Researcher: What surface does the binder cover on this target, a peptidase C39 family protein from Chryseobacterium?

The target sequence is MLPTDYNKKRAYEIFKIFFQYHEPKKTIVEIDCENLDFITLHSILSSTFEIENEVGKINFDDLINCPLPAITFLHINGGRFVVIKEITGEYVTWNSPQYGEQKNSMNLFKKIYSGLILVPLVL

The starting binder, a 91-residue minibinder, is SLGKLSEEQKKVVIRIMTRHFPAEKAKIIELDKEGYFYGGDDEDSPYYLIAETEEDPLLEDLVYIAQQYESVEELAADIEEFIQSWLKARQ

Modelled complex:
């Protein structure tokens, strides 16, 4: 698979998960994505999907006050973009194309959470 | 890689991985012997993170997670729960 084909597929899958949580009936168009990074995800969400959003650095303790679901990056085996669904009790629920929906302890999630997050401002 | 883990951490990770994935025993032994390079931390910019690989095997991911722990007891509990959640998601 060419790198751009991989990036397109992964970007599509991330937004599919993101919108399944926010707007489950939304049809996700194919995404032209050369690079899979926060700049590109921010641009696509703003321009293609017309959703105002912000990329920033939020430590874990402040994450429970953040608009969720949101897109973050996890430090596992070179990195993964994932969608954080919710934080309830002592658990974080997140979802990725590779693993599906996961529910992990806050202790584990803190250790792999990058601090970098893309949050929707208006939905 | 397993080579970046303490001997105690390696024993716990290998025990748990082999219990859940007995068919992968040869691969788990290979991980112990040869060492695998793990891609790293977010280093320079929130906008330039290490790109995802096309396939990221679960076993290598578990080794990376294990490297983030100091307590073997916490490691064992959290790795077990991670694997159970992963298995549940595949039902």
């Amino acid at each position: 698979m060419l790198p751009t084909d991989y990036n397109k597929k992964r970007a599509y899958e991330i937004f599919k998960i993101f919108f399944q949580y926010h707007e489950p009936k939304k049809t996700i168009v194919e995404i032209d994505c050369e690079n899979l990074d926060f700049i590109t995800l921010h641009s696509i969400l703003s321009s293609t999907f017309e959703i105002e959003n912000e990329v920033g650095k939020i430590n874990f303790d402040d994450l429970i006050n953040c608009p969720l679901p949101a897109i973050t990056f996890l430090h596992i085996n070179g990195g993964r973009f994932v969608v954080i669904k919710e934080i309830t009790g002592e658990y974080v629920t997140w979802n990725s194309p590779q693993y599906g929906e996961q529910k992990n302890s806050m202790n584990l999630f803190k250790k792999i959470y990058s601090g970098l997050i893309l949050v929707p401002l208006v939905l | 890689s397993l080579g970046k883990l303490s001997e105690e951490q390696k024993k716990v990770v290998i025990r748990i991985m082999t219990r859940h994935f007995p068919a992968e025993k040869a691969k788990i032994i290979e991980l112990d012997k040869e060492g695998y390079f793990y891609g790293g931390d977010d280093e320079d910019s929130p906008y330039y993170l290490i790109a995802e690989t096309e396939e990221d095997p679960l076993l290598e991911d578990l080794v990376y997670i294990a490297q983030q722990y100091e307590s073997v007891e916490e490691l064992a509990a959290d790795i077990e729960e991670f694997i159970q959640s992963w298995l549940k998601a595949r039902q």

Modeller: It covers a loop around the target's Asn77, strands bearing Tyr91, Tyr99 and Gln102, and a helix with Leu108 and Lys111, mainly using its own third and fourth helices. All structures and binding effects here are computed predictions, not measurements.

Researcher: Each candidate alters the parent, the best binder so far. What comes of Q84K? The binder's Gln84, in helix 4, has no steady contact with the target.

Modeller: It ranks higher and becomes the parent. Lys84 makes no lasting contact either, so the contacts don't explain the gain.

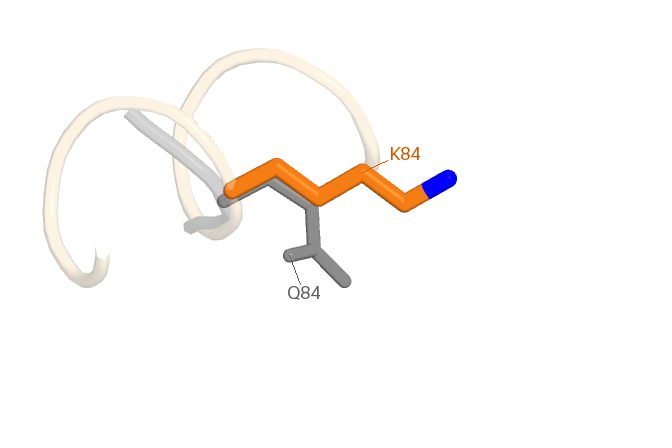
Q84K with no target residue nearby; close-ups show old side chains in gray, new ones in orange and target residues in blue. Only one of the repeated predictions is pictured each time, with dashes for its possible hydrogen bonds; the text follows the consensus of the predictions, so the two can differ.

Researcher: And D61T? Asp61, in helix 3, lies against the target's Ile76 and Tyr99, hydrogen-bonds to that tyrosine and forms a salt bridge with Arg80.

Modeller: It is predicted to weaken binding greatly, leaving no reliable placement on the target. Threonine, uncharged and branched near the backbone, probably cannot reproduce the carboxylate's bonds.

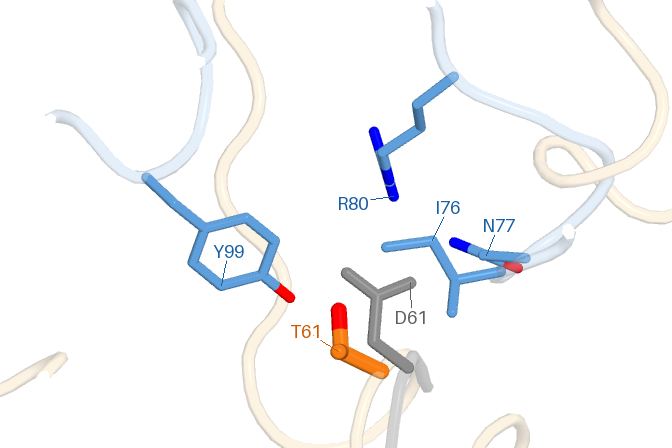
D61T overlaid on the parent's pose, with the target's Ile76, Asn77, Arg80 and Tyr99.

Researcher: What about F82L? Phe82, in helix 4, rests against the target's Tyr99, Asn104 and Leu108.

Modeller: This is a far poorer predicted binder, with no dependable docking. Leucine is hydrophobic too, but the site seems to need phenylalanine's broad ring.

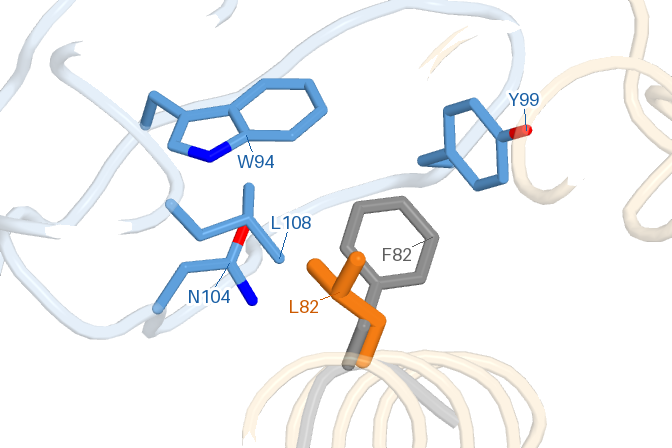
F82L overlaid on the parent's pose, with the target's Trp94, Tyr99, Asn104 and Leu108.

Researcher: Y48E/D61N pairs Tyr48, a loop residue without steady target contact, with the aspartate that meets the target's Ile76, Arg80 and Tyr99. How does it fare?

Modeller: It ranks lower. The binder shifts, and Glu48 stays unengaged. Asn61 still touches Ile76 and bonds to Tyr99, adding a bond to the target's Asn77 backbone, but the salt bridge goes. An amide may replace the carboxylate only partly, though either replacement could be responsible.

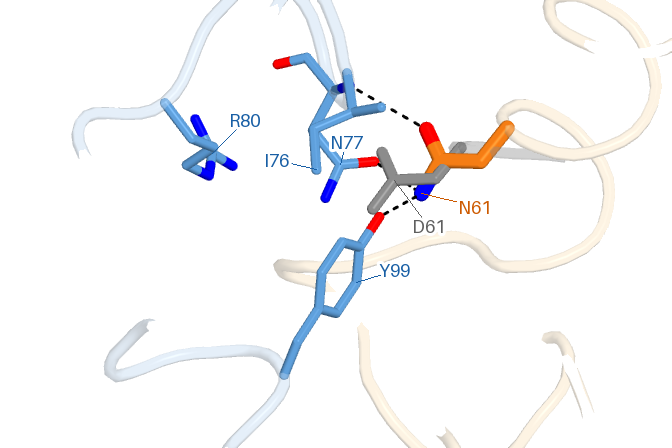
D61N with the target's Ile76, Asn77, Arg80 and Tyr99.

Researcher: Ser85, in helix 4, hydrogen-bonds to the target's Gln102 and the backbone of Lys103. What does S85Q do?

Modeller: It is predicted to bind much more weakly, and its position becomes uncertain. Serine's small hydroxyl fits close to the target strand, where glutamine is probably too long.

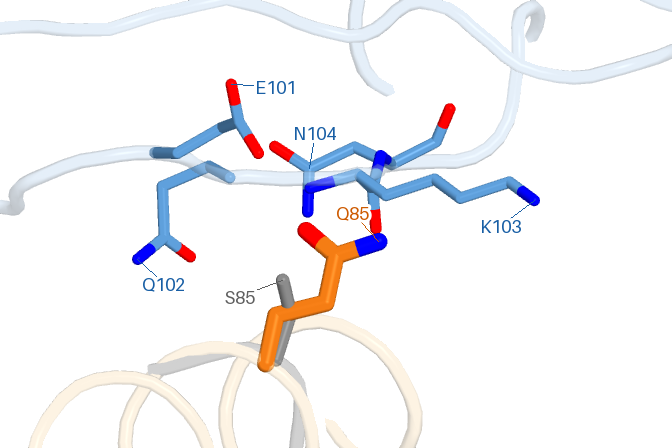
S85Q overlaid on the parent's pose, with the target's Glu101 through Asn104.

Researcher: What of D61P/Q68R/E81A? Besides Asp61's contacts with the target's Ile76, Arg80 and Tyr99, Gln68 in helix 3 leans on Lys111, and Glu81 in helix 4 grazes Tyr91 and Ser105.

Modeller: It ranks far lower, without a credible bound arrangement. Proline removes the carboxylate and may distort the helix, while arginine could repel the target's Lys111. The effects cannot be separated.

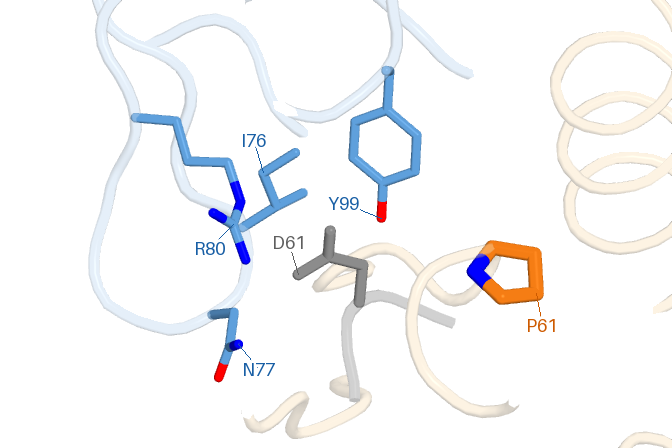
D61P overlaid on the parent's pose, with the target's Ile76, Asn77, Arg80 and Tyr99.

Researcher: And L49M/E60I/D78I? Leu49, in a loop, has no regular target partner. Glu60 in helix 3 touches and hydrogen-bonds to the target's Asn77, while Asp78 in helix 4 bonds to Ser105 and Asn107 and contacts Leu108.

Modeller: Together they are predicted to weaken binding sharply, and no trustworthy complex emerges. Isoleucine side chains cannot make those hydrogen bonds, a plausible cause, although no replacement is isolated.

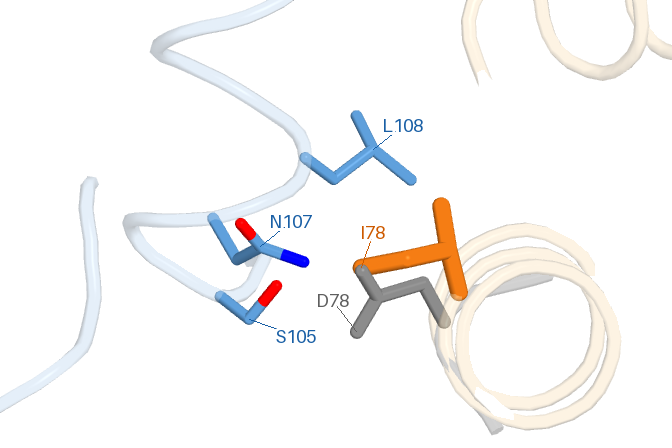
D78I overlaid on the parent's pose, with the target's Ser105, Asn107 and Leu108.

Researcher: How about Y48L/S85Q, changing the unengaged loop tyrosine and the serine bonded to the target's Gln102 and Lys103?

Modeller: It is a much poorer predicted binder, with uncertain docking. S85Q alone does the same, so glutamine probably suffices to explain it, and Leu48 offers no rescue.

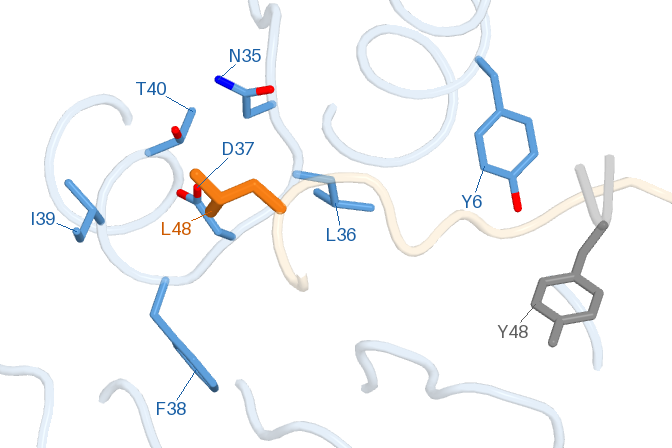
Y48L overlaid on the parent's pose, with the target's Tyr6 and Asn35 through Thr40.

Researcher: E60D/D61Q alters neighbours, Glu60 facing the target's Asn77 and Asp61 facing Ile76, Arg80 and Tyr99. What happens?

Modeller: The candidate ranks far lower and has no convincing placement. Shortening one side chain while lengthening and neutralizing the other may misalign their hydrogen bonds.

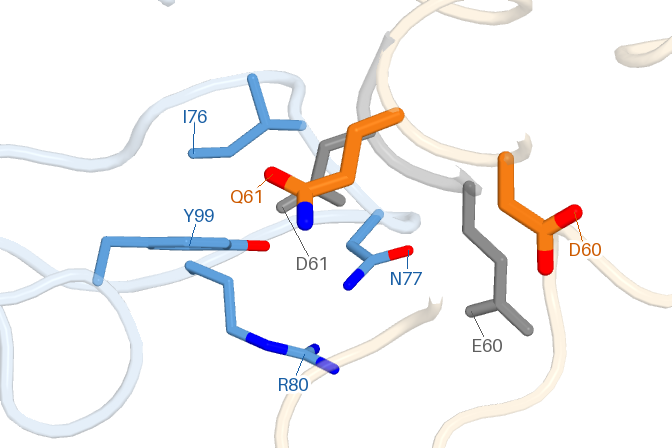
E60D/D61Q with the target's Ile76, Asn77, Arg80 and Tyr99.

Researcher: What about I29L, in helix 2, where Ile29 makes no sustained target contact?

Modeller: Predicted binding is about unchanged, so the parent stays. Leu29 is also off the interface. The binder's Ile65 and Phe82 lose touch with the target's Ile76 and Asn104 respectively, at no evident cost.

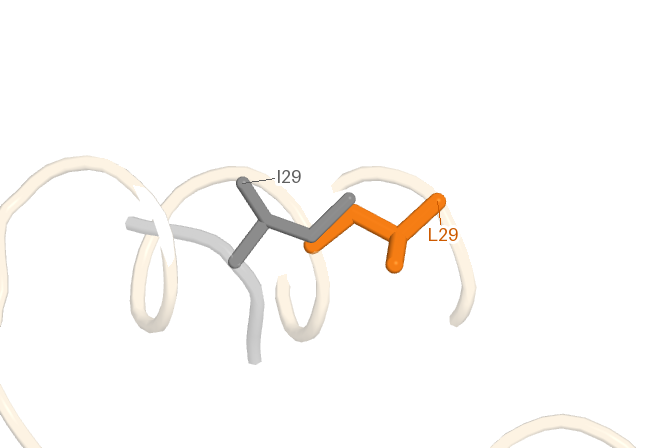
I29L, with no target residue close enough to draw.

Researcher: And E74I/S85R? In helix 4, Glu74 brushes the target's Asn107, and Ser85 bonds to Gln102 and Lys103.

Modeller: It is predicted to bind far more weakly, with no reliable docking. Arginine, like glutamine, probably crowds the space serine occupies, though Ile74 may contribute.

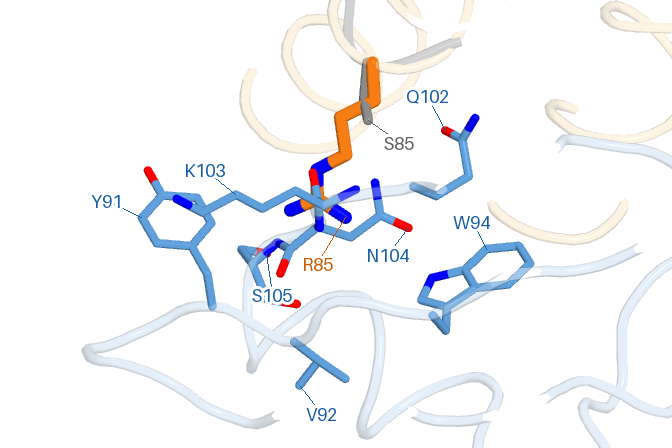
S85R overlaid on the parent's pose, with the target's Tyr91, Trp94 and Gln102 through Ser105.

Researcher: E24M/E34Q replaces two helix 2 glutamates, neither in steady contact with the target. How does it rank?

Modeller: It ranks higher and is the new parent. Neither new residue engages the target, and the binder's Ile65 loses contact with the target's Ile76. Two negative charges go, but the contacts offer no explanation.

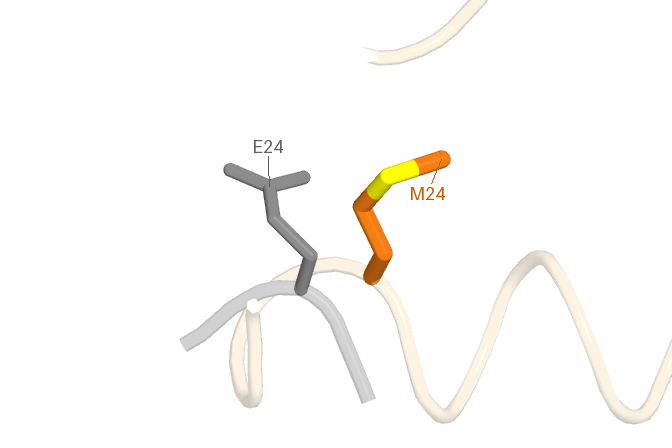
E24M, with no target residue close enough to draw.

Researcher: What of E60Q/A77K/F82R? Glu60 bonds to the target's Asn77, the binder's Ala77 in helix 4 has no steady partner, and Phe82 now nestles among the target's Trp94, Tyr99, Asn104 and Leu108.

Modeller: This ranks much lower, and the complex is poorly defined. Putting charged arginine into a largely hydrophobic site is the likeliest cause, though three replacements share the result.

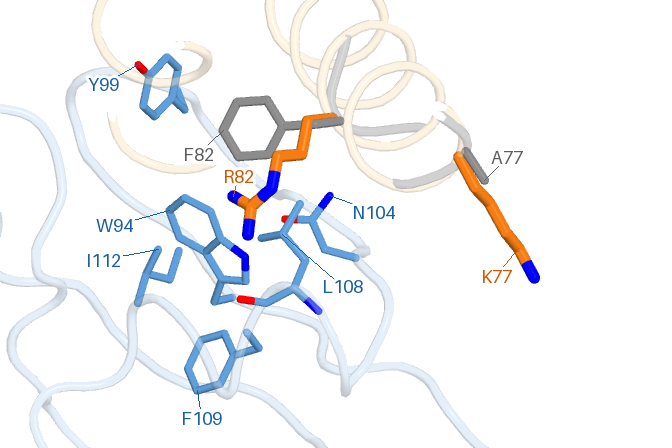
F82R and A77K overlaid on the parent's pose, with the target's Trp94, Tyr99, Asn104 and Leu108.

Researcher: And D44E/V72I/A77K? Asp44 is in a loop, Val72 and Ala77 are in helix 4, and none consistently touches the target.

Modeller: The combination is predicted to strengthen binding and is carried forward. The new residues stay off the interface, but helix 3 adjusts. Its Leu58 backbone bonds to the target's Tyr99, and Asp61 gains a bond and packing with Asn77 while giving up the Arg80 salt bridge and its packing against Tyr99. The benefit may be indirect, and no single replacement can be credited.

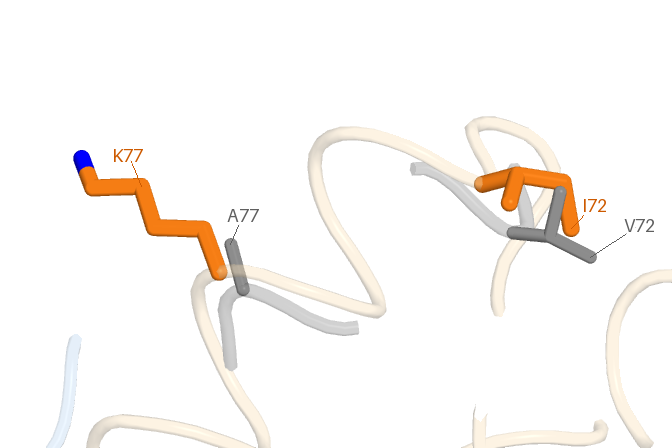
A77K and V72I, with no target residue close enough to draw.

Researcher: Tyr64, in helix 3, sits against the target's His75, Ile76 and Ile112. What does Y64W do?

Modeller: It is a far poorer predicted binder. Trp64 touches only the target's Asn77, and the binder's Leu58 and Asp61 lose their bonds to Tyr99 and the Asn77 backbone respectively, although the Arg80 salt bridge returns. The larger ring probably cannot fit tyrosine's niche.

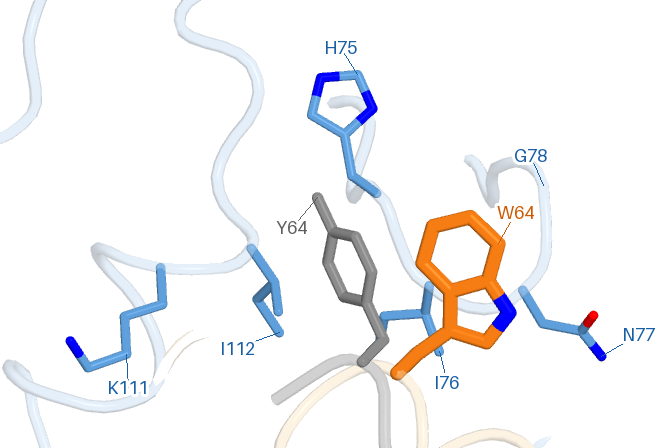
Y64W with the target's His75 through Gly78, Lys111 and Ile112.

Researcher: How about L58I/F82H? Leu58 has that backbone bond to the target's Tyr99, and Phe82 contacts Ile76, Tyr99, Asn104 and Leu108.

Modeller: It is predicted to bind more weakly. Ile58 rests on Tyr99 instead of bonding to it. His82 bonds to Asn104 and keeps Leu108 but leaves Ile76 and Tyr99, while the binder's Glu60 and Asp61 lose bonds to the target's Asn77. A smaller, polar ring may fill the site less well, though Ile58 could share the blame.

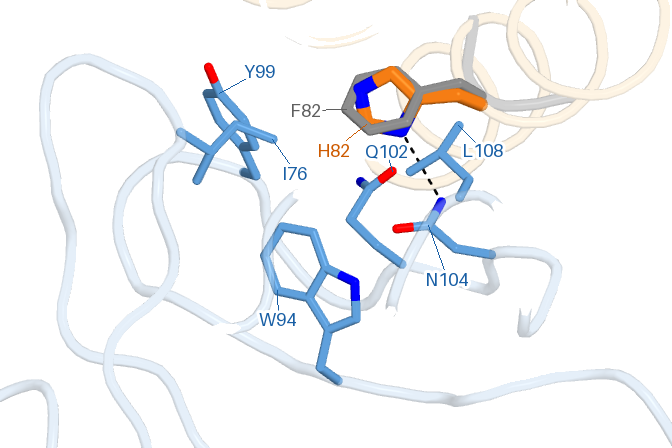
F82H with the target's Ile76, Trp94, Tyr99, Asn104 and Leu108.

Researcher: And Q9L/T18I/E60Q? Gln9 and Thr18, in helix 1, lack steady target contacts, while Glu60 bonds to the target's Asn77.

Modeller: It ranks lower. Leu9 and Ile18 remain unengaged, and Gln60 only skims Asn77. The binder's Asp61 also loses a bond to Asn77, and Gln68 one to the target's Lys111 backbone. A looser hold on the loop is a plausible cause, but E60Q is not isolated.

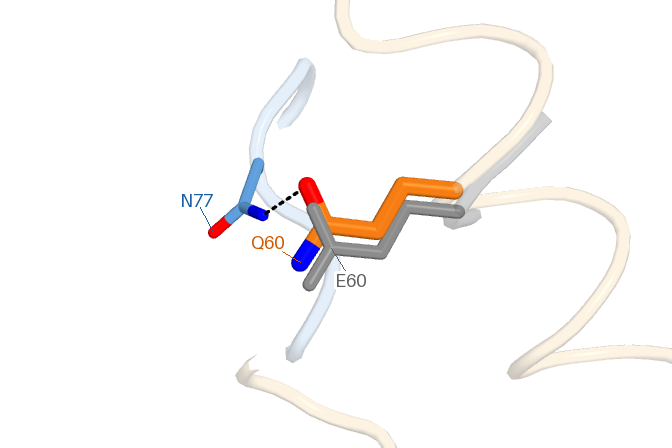
E60Q with the target's Asn77.

Researcher: Glu81 now lies against the target's Tyr91 and hydrogen-bonds to it. What comes of E81P?

Modeller: It is predicted to weaken binding greatly. Pro81 has no steady target contact, and the binder's Leu58, Glu60 and Asp61 lose bonds to the target's Tyr99 or Asn77. Proline may distort helix 4 and unsettle the wider interface.

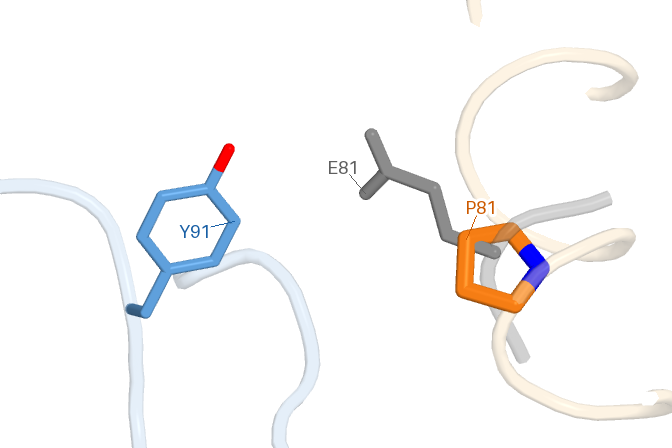
E81P with the target's Tyr91.

Researcher: And E81D, at that same glutamate on the target's Tyr91?

Modeller: It ranks about level, so the parent stays. The shorter Asp81 also loses Tyr91, suggesting that this contact is dispensable and proline's penalty comes from the backbone.

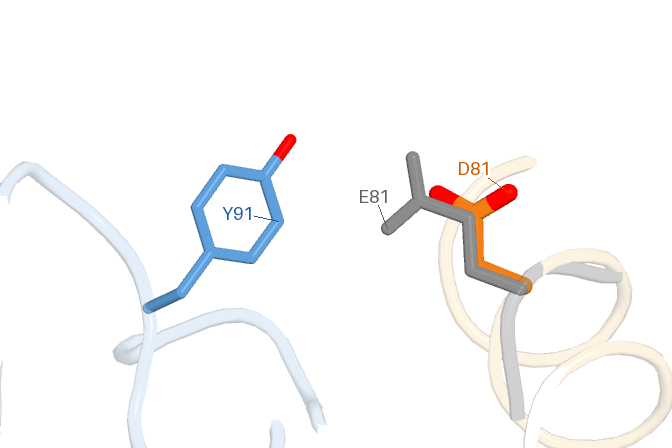
E81D with the target's Tyr91.

Researcher: Which design is best overall?

Modeller: The one carrying E24M/E34Q/D44E/V72I/A77K/Q84K. It ranks far higher than the start and has a confidently predicted interface, although none of its replacements steadily touches the target.

Its sequence is SLGKLSEEQKKVVIRIMTRHFPAMKAKIIELDKQGYFYGGDDEESPYYLIAETEEDPLLEDLVYIAQQYESIEELAKDIEEFIKSWLKARQ

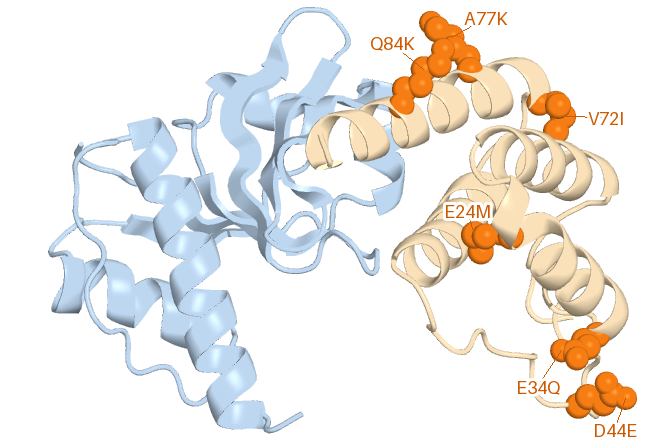
The final complex, with the target pale blue, the binder pale orange and side chains that differ from the start as orange spheres.

Researcher: What does this target want from a binder?

Modeller: In helix 3, the predictions favor Asp61 bonding to the target's Asn77 loop and Tyr99, and a tyrosine-sized ring at position 64 against His75, Ile76 and Ile112. In helix 4, they favor phenylalanine at 82 in the hydrophobic site around the target's Tyr99 and Leu108, and small Ser85 beside Gln102 and Lys103.

Keeping the binder's acidic Glu60 and Asp78 for the target's Asn77, Ser105 and Asn107 also looks sensible, though they are only replaced in combinations. The binder's Ile65 and Trp86 add packing against the target's Leu108 and Tyr99, but are untested. The Arg80 salt bridge and Tyr91 contact appear optional.

The predictions disfavor long side chains at binder position 85, tryptophan at 64, smaller or charged residues at 82, and proline at 81. They favor preserving this interface and varying the residues outside it.